Researcher: The target is a bacterial 3-keto-disaccharide hydrolase domain-containing protein: MKNNLILALALTILGWSAVMAQPGQRKIPLNSLDGLLPVKAEVSAENYLGKPCIRVVDSGMSTNGLEVARAQIKDLRFHNGSIELELAAKPLSTAGELARGFVGIAFRIADDESRFECIYLRPANGRAEEQVRRNHSVQYYSYPDYPWYRSRKETPGKYESYVDLVAGEWTKVRIEVQGDKARLYVNGATHPTLIVNDLKHGPDLAGALGLWIGYGTDAHFANLVVTPKD

The starting nanobody, numbered sequentially along its chain, is: EVQLVESGGGLVQPGRSLTLSCAASGFTSRLYQMGWYRQAPGKQRELVAAIIVNFPDYADSVKGRFTISRDNAKNSIYLQMNSLRPEDTALYYCALKPFDDDDYDPFKNAYWGQGTQVTVSS

Folding the sequences together gives this model.
């Protein structure tokens, strides 16, 4: 019978090599402007609450209150997989009473930028005293034809939910996308905060990713990790 | 100050068409909804059509007959009313409302025009 110590060493070496097998994963620290394309946005590198990050603010060039602004990731096409990052957002001091710090991810952005899917947060709603506002802490929408107000009219409550959020503080976000399905996880939760079973542009599109903001938002983004699962 | 100036109302026979116009001025928000509401005698004011950016929304009773459109350069909206029926008879109001993400009261914080009468009668 051969020595068990030799077999244990071989398995340990092979096990270590297997940890390196995540091909296609992109780690984007968001600590510089390299590889970012502003779309109707002012984008700058900052240090916010102790974290190197990217700040995104509406440049004032947007005439579309639903698309607004983003920082797009160059040289990345995303279809299915995991999108993980940290984000922090609050209303600009100059924004009106209706600003919520709208912040999230646009994904599968068409090459002509005519359509995308979006999952975003409303940090100012997370601890609001009005229950209706709390219920609107997170949102899915499909640009341009399926905005939040259409979803509320046709399918109340289906594409939004509650999660605890603090405006201006860092929130960890993970979005899992497969076909026409998406799941949002907030702050390391093991159960999804939002489930979408019917992404409106269908299961087959691939496209760019964007660090998305809505109207009147001051947002910071850090530590983006994209893991394709095609 | 916000001002809404409506025009285009009148007396028409059933099956005919009218176009309503509303020009807005004095509003500085970049995110707002404009729309048409109507009130028949003895009834509550009801939505006819609204538009946020380029996304129209219609009352079920007017779908397929009425079309709302927006001219952003003129801060104006239009309502094309085809195949008019006697039950479309009402005072038609233009409204401008700040886009309120969480408020589901359609009349809260709205600005209203004076109204333009539409009468559909044989």
């Amino acid at each position: 019978m051969k020595n068990n110590l030799i077999l244990a060493l071989a398995l340990t070496i092979l096990g270590w090599s297997a940890v390196m097998a995540q091909p296609g994963q992109r780690k984007i620290p968001l600590n510089s402007l390299d590889g970012l394309l502003p779309v109707k946005a002012e984008v700058s590198a900052e240090n916010y609450l102790g974290k190197p990050c990217i700040r995104v603010v509406d440049s004032g060039m947007s005439t579309n209150g639903l698309e607004v602004a983003r920082a797009q990731i160059k040289d990345l096409r995303f279809h299915n997989g995991s999108i993980e990052l940290e984000l922090a957002a609050k209303p600009l001091s100059t924004a009106g009473e209706l600003a919520r710090g709208f912040v999230g991810i646009a994904f599968r952005i068409a090459d002509d930028e005519s359509r995308f899917e979006c999952i975003y947060l409303r940090p100012a709603n997370g601890r609001a005293e009005e229950q209706v506002r709390r219920n609107h802490s997170v949102q899915y929408y499909s640009y341009p034809d399926y905005p939040w107000y259409r979803s509320r009219k046709e399918t109340p409550g289906k594409y939004e939910s509650y999660v605890d959020l603090v405006a201006g503080e860092w929130t960890k976000v993970r979005i899992e996308v497969q076909g026409d399905k998406a799941r949002l996880y907030v702050n390391g939760a093991t159960h999804p905060t939002l489930i979408v079973n019917d992404l409106k542009h269908g299961p087959d599109l691939a496209g760019a990713l964007g660090l998305w903001i809505g109207y009147g938002t001051d947002a910071h983004f850090a530590n983006l990790v994209v893991t394709p699962k095609d | 100050e916000v001002q809404l100036v409506e025009s285009g109302g009148g007396l028409v026979q059933p099956g005919r068409s009218l176009t309503l116009s509303c020009a807005a001025s004095g509003f500085t928000s970049r995110l707002y909804q404009m729309g048409w509401y109507r009130q028949a005698p003895g009834k509550q004011r009801e939505l006819v059509a609204a538009i946020i950016v380029n996304f129209p929304d219609y009352a079920d009773s007017v779908k397929g007959r009425f079309t709302i459109s927006r001219d952003n350069a003129k801060n104006s909206i239009y309502l094309q009313m085809n195949s008019l029926r006697p039950e479309d008879t009402a005072l038609y109001y233009c409204a401008l409302k700040p886009f309120d993400d969480d408020d589901y009261d359609p009349f809260k914080n709205a600005y209203w025009g004076q109204g333009t009468q539409v009468t559909v009668s044989s």

Modeller: Structures and effects alike come from a model's predictions, with nothing measured in a lab.

Researcher: The first round puts tyrosine in place of the binder's Phe55, a CDR2 residue that rests on target Tyr149 and makes a backbone hydrogen bond to it. What happens?

Modeller: The predicted effect is positive, and this becomes the parent. Tyr55 lies against target Tyr149 and Arg150 and hydrogen-bonds to Glu154. The added hydroxyl probably outweighs a lost hydrogen bond between binder Arg30 and target Ser62.

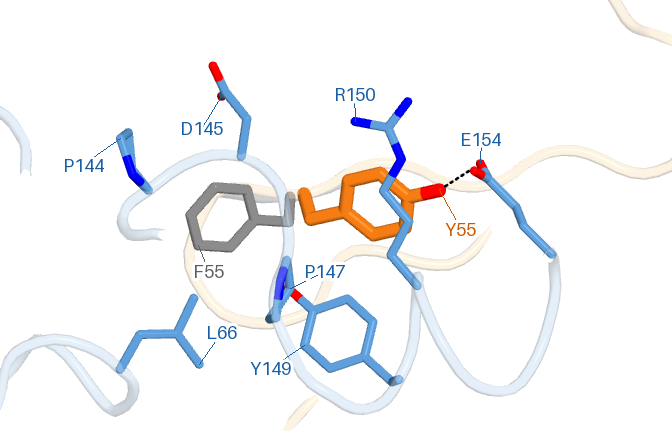
Tyrosine (orange) in place of Phe55 (gray), with target residues in blue, including Tyr149, Arg150 and Glu154. Only one of the repeated predictions is pictured each time, with dashes for its possible hydrogen bonds; a bond that most other predictions lack is treated as absent in the text.

Researcher: What about aspartate in place of Phe99, which sits in CDR3 against target Trp148 and Tyr149?

Modeller: It is predicted to weaken binding. Asp99 only grazes target Leu98, and binder Asp101 loses its salt bridge to target Arg122. In this pose, apparently, nothing makes up for the lost aromatic packing.

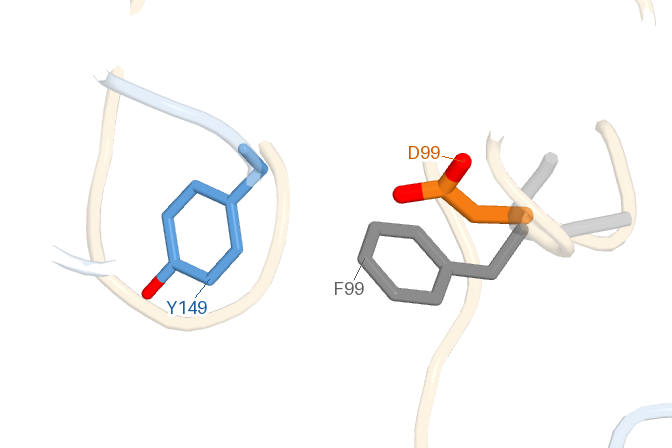
Aspartate in place of Phe99, with target Tyr149 and the old binder overlaid on the new pose.

Researcher: Suppose that mutation comes with tyrosine in place of Asp102, which forms salt bridges with target Arg100 and Arg133 and hydrogen bonds with Asn125 and His136.

Modeller: The pair is predicted to be harmful. The binder shifts, with Asp99 meeting target Leu98 and Tyr102 meeting target Glu130 and Arg133. Binder Asp101 takes over target Arg100 and Asn125 but leaves Trp148, so the compensation seems incomplete.

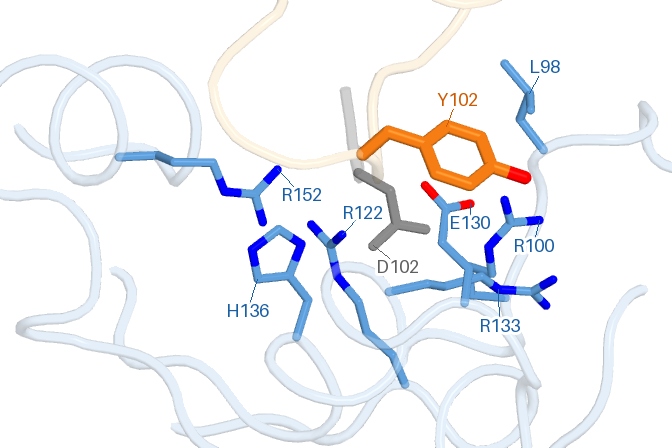
Tyrosine in place of Asp102, with target Arg100, Glu130, Arg133 and His136.

Researcher: Next is glutamate in place of Asp100, which touches target Leu98, plus isoleucine in place of Asp103, which has no steady partner.

Modeller: The predicted effect is strongly negative. No reliable binding arrangement emerges, so contacts cannot tell us which mutation is responsible.

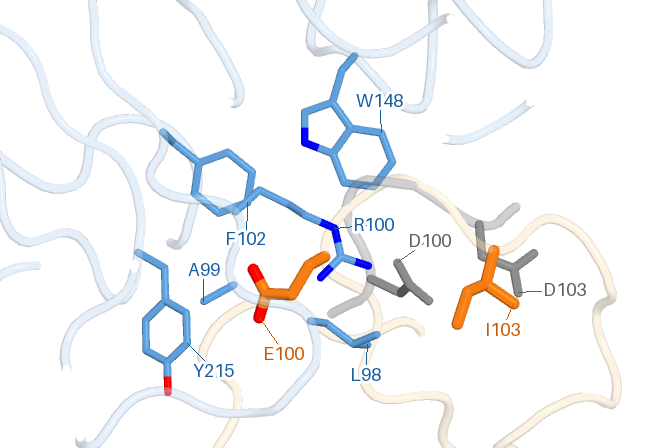
Glutamate in place of Asp100 and isoleucine in place of Asp103, with target Leu98, Arg100 and Trp148.

Researcher: And tyrosine in place of Asp102 alone, the residue bridging target Arg100 and Arg133?

Modeller: That is predicted to weaken binding greatly, and the binder cannot be placed with confidence. Removing an acid from between two arginines probably costs this parent an anchor.

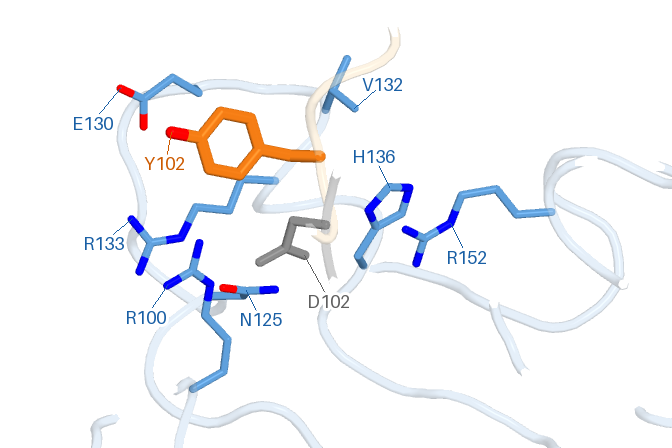
Tyrosine in place of Asp102, with target Arg100, Asn125, Arg133 and His136.

Researcher: Consider histidine in place of Leu31 in CDR1, glutamate in place of Tyr55 and tyrosine in place of Asp100. The old residues touch the target at Gly65, the Tyr149 to Glu154 patch and Leu98, respectively.

Modeller: Together they are predicted to be very harmful, leaving the docking uncertain. Glu55 might repel target Glu154, but its share cannot be separated.

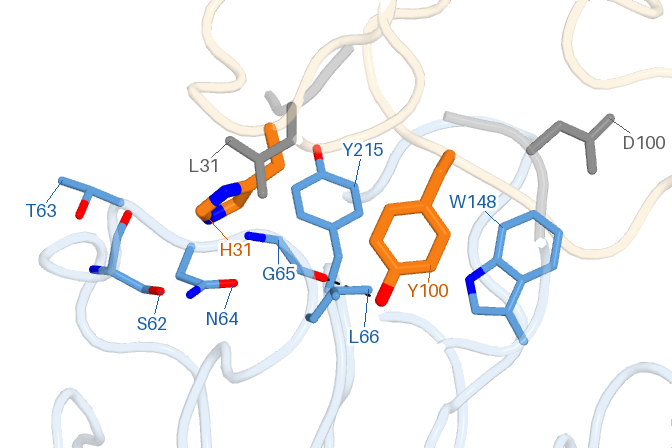
Histidine in place of Leu31 and tyrosine in place of Asp100, with target Gly65, Trp148 and Tyr215.

Researcher: How about aspartate in place of Phe99 with glutamate in place of Asp100, changing the residues that cover target Trp148, Tyr149 and Leu98?

Modeller: Binding is predicted to weaken sharply. There is no dependable structure to explain why.

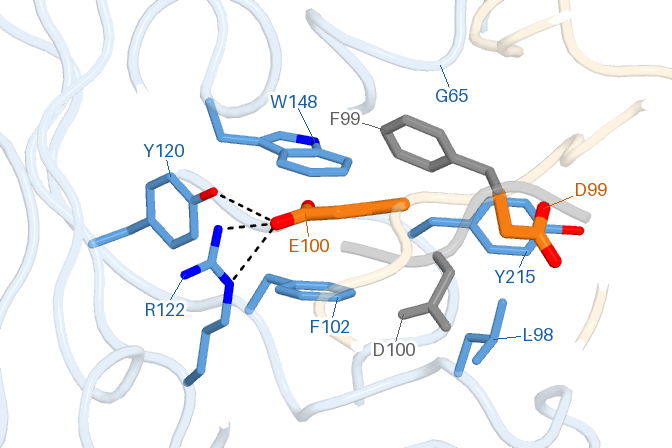
Aspartate in place of Phe99 and glutamate in place of Asp100, with target Leu98, Arg122 and Trp148.

Researcher: Now take serine in place of Leu31, tryptophan in place of Phe99 and leucine in place of Asp102. Their target partners include Gly65, Trp148 with Tyr149, and Arg100 with Arg133, respectively.

Modeller: The predicted effect is negative. Ser31 brushes target Asn64 and Tyr215, Trp99 keeps only target Trp148, and Leu102 leans on target Glu130 and Arg133. Binder Asp101 again trades target Trp148 for Arg100 and Asn125, which may not repay the lost acid, though any of the three mutations could contribute.

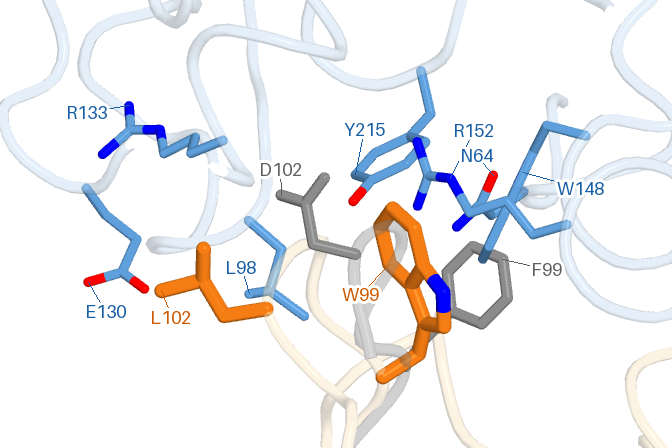
Leucine in place of Asp102 and tryptophan in place of Phe99, with target Glu130, Arg133 and Trp148 and the old binder overlaid.

Researcher: What of phenylalanine in place of Ser29, asparagine in place of Val53 and proline in place of Asp103? Only Val53 has a steady contact, with target Leu66.

Modeller: This set is predicted to be highly harmful, and the binder's position is unresolved. Proline might distort CDR3, but no contacts support that guess.

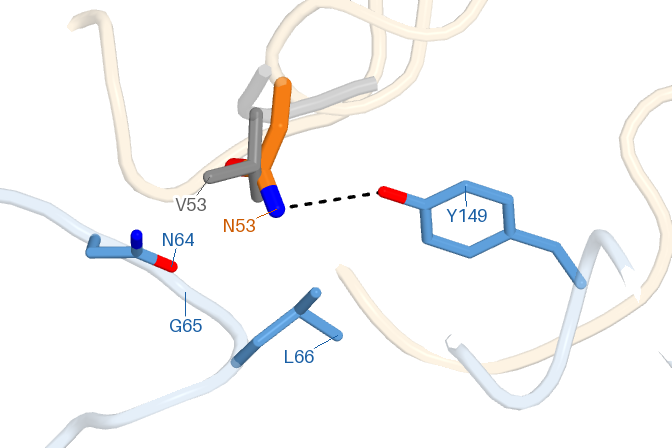
Asparagine in place of Val53, with target Asn64, Gly65, Leu66 and Tyr149.

Researcher: This round pairs tyrosine in place of Asp102, the partner of target Arg100 and Arg133, with isoleucine in place of the unengaged Asp103.

Modeller: It is predicted to strengthen binding greatly, and both mutations join Tyr55 in the parent. In a shifted pose, Ile103 rests on target Trp148, while Tyr102 hydrogen-bonds to target Glu130 and touches Val132. Binder Asp101 now engages target Arg100 and Arg133. Tyr102 alone is predicted to be very harmful, so isoleucine makes the difference here, probably by securing the rearranged loop with hydrophobic packing. It brings no such rescue alongside Glu100 in the fourth round.

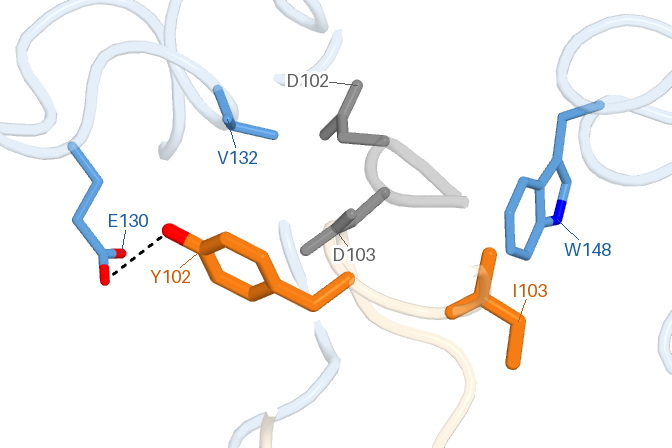
Tyrosine in place of Asp102 and isoleucine in place of Asp103, with target Glu130, Val132 and Trp148 and the old binder overlaid.

Researcher: On this parent, what does aspartate in place of Phe99 do? The ring now touches only target Trp148.

Modeller: It is predicted to be harmless, with no real gain, so the parent stays. Asp99 contacts target Leu98 and forms a salt bridge with Arg100. That plausibly offsets a ring that now has less packing to lose.

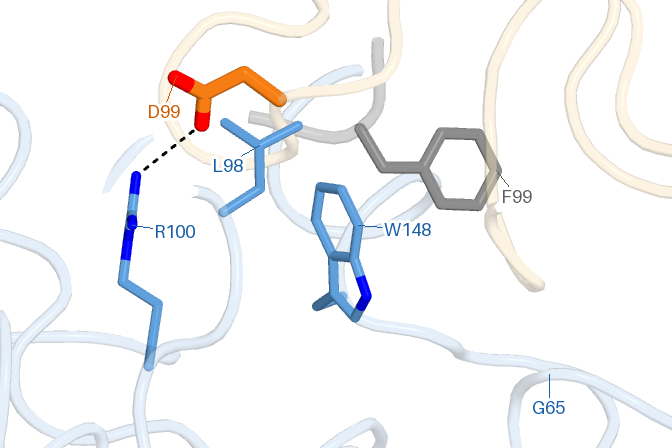
Aspartate in place of Phe99, with target Leu98, Arg100 and Trp148.

Researcher: Next come glutamine in place of Tyr55, serine in place of Phe99 and arginine in place of Asp101. The rings lie on target Tyr149 and Trp148, and the acid pairs with target Arg100 and His136.

Modeller: A large negative effect is predicted, without a trustworthy pose. Arginine facing the target's arginines probably causes repulsion, although losing two rings could also matter.

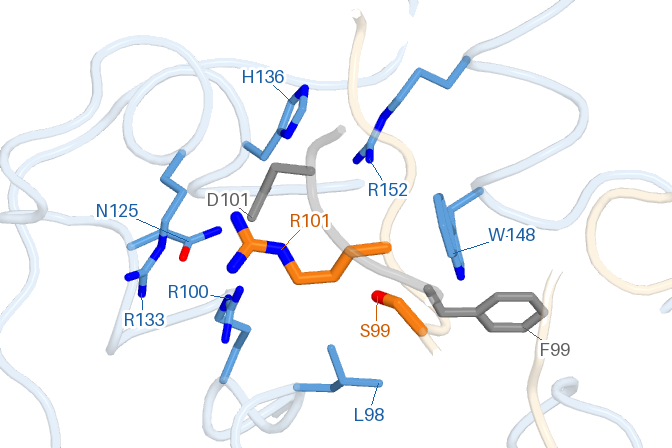
Arginine in place of Asp101 and serine in place of Phe99, overlaid on the earlier pose, with target Arg100, Arg133 and Trp148.

Researcher: And arginine in place of Gln33, which has no steady contact, with glutamate in place of Asp100, which skims target Leu98, Arg100, Trp148 and Arg152?

Modeller: They are predicted to weaken binding substantially. The pose shifts, Arg33 finds no partner, and Glu100 reaches only target Leu98. Contacts elsewhere are both gained and lost, and do not explain so large a drop.

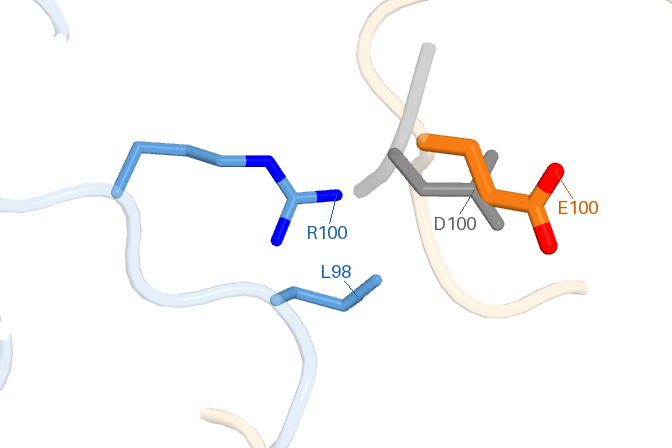
Glutamate in place of Asp100, with target Leu98 and Arg100.

Researcher: What about asparagine in place of Val53, aspartate in place of Phe99 and glutamate in place of Asp100? Val53 now touches target Asn64, Phe99 touches target Trp148, and Asp100 has those same glancing contacts.

Modeller: The combination is predicted to be helpful and becomes the parent. Asn53 hydrogen-bonds to target Tyr149, and Asp99 pairs with target Arg100. Glu100 lies against target Phe102 and Trp148, with a salt bridge to Arg122 and a backbone hydrogen bond to Arg152. Its extra length may help it reach, but every earlier set containing it is predicted to be harmful, so the credit goes to the combination.

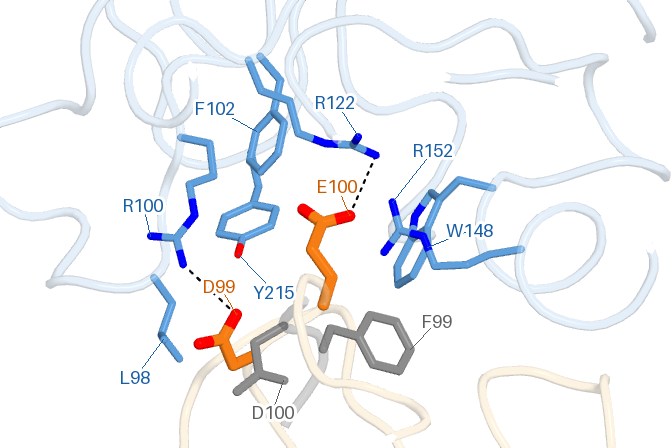
Glutamate in place of Asp100 and aspartate in place of Phe99, with target Arg100, Phe102, Arg122 and Trp148.

Researcher: Take alanine in place of Asp101 and phenylalanine in place of Tyr104. Asp101 bonds with target Arg100, Arg133, Asn125 and His136. Tyr104 hydrogen-bonds to the backbone of target Tyr149 and lies along Arg152 and Lys153.

Modeller: The predicted effect is severely negative. The binder moves, and neither new residue holds a steady contact. Losing the charged network is a likely cause, though the missing hydroxyl may contribute.

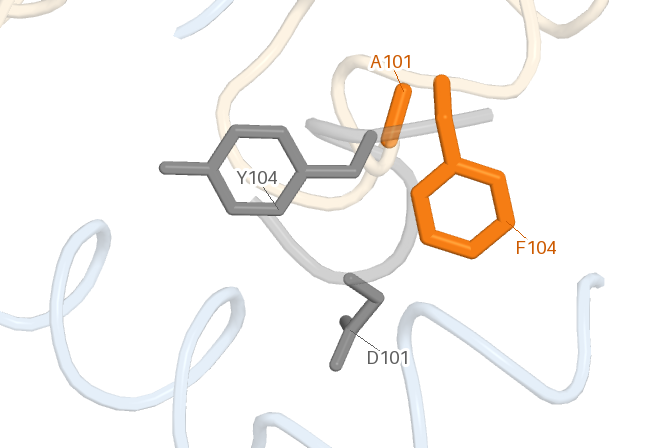
Alanine in place of Asp101 and phenylalanine in place of Tyr104, with the old binder overlaid and no target residue close enough to draw.

Researcher: Which design comes out best overall?

Modeller: The one carrying Asn53, Tyr55, Asp99, Glu100, Tyr102 and Ile103, predicted to bind far better than the start: EVQLVESGGGLVQPGRSLTLSCAASGFTSRLYQMGWYRQAPGKQRELVAAIINNYPDYADSVKGRFTISRDNAKNSIYLQMNSLRPEDTALYYCALKPDEDYIYDPFKNAYWGQGTQVTVSS

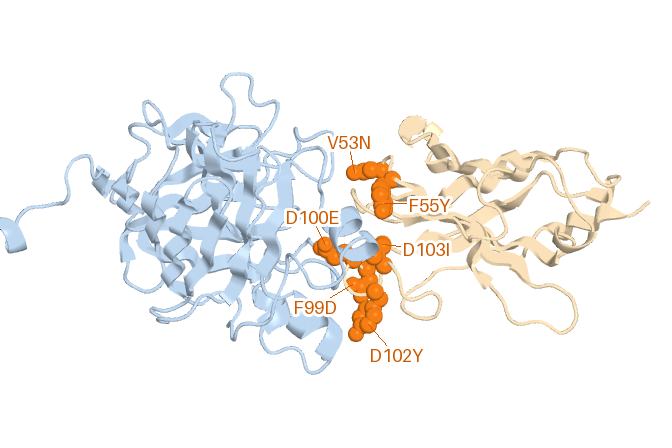
The whole final complex, with the target pale blue, the binder pale orange and changed side chains as orange spheres.

Researcher: So what does this target want from a binder?

Modeller: The predictions favor acids at binder positions 99 to 101, facing target Arg100, Arg122 and Arg133, followed by Tyr102 beside target Glu130 and hydrophobic Ile103 on target Trp148. Around target Tyr149 and Glu154, they favor side chains that both pack and hydrogen-bond: Tyr55 most clearly, with Asn53 and Tyr104 supported only by grouped mutations. Binder Arg30 and Asp57 add salt bridges to target Asp58 and Lys153, though neither is varied.

The predictions argue against alanine or arginine at 101, each seen only alongside other mutations. They also disfavor removing Asp102 without adding Ile103, or giving up Phe99 before the Tyr102 and Ile103 pair is present. Neighboring CDR3 residues are best judged together, since a mutation's predicted effect can reverse with its surroundings.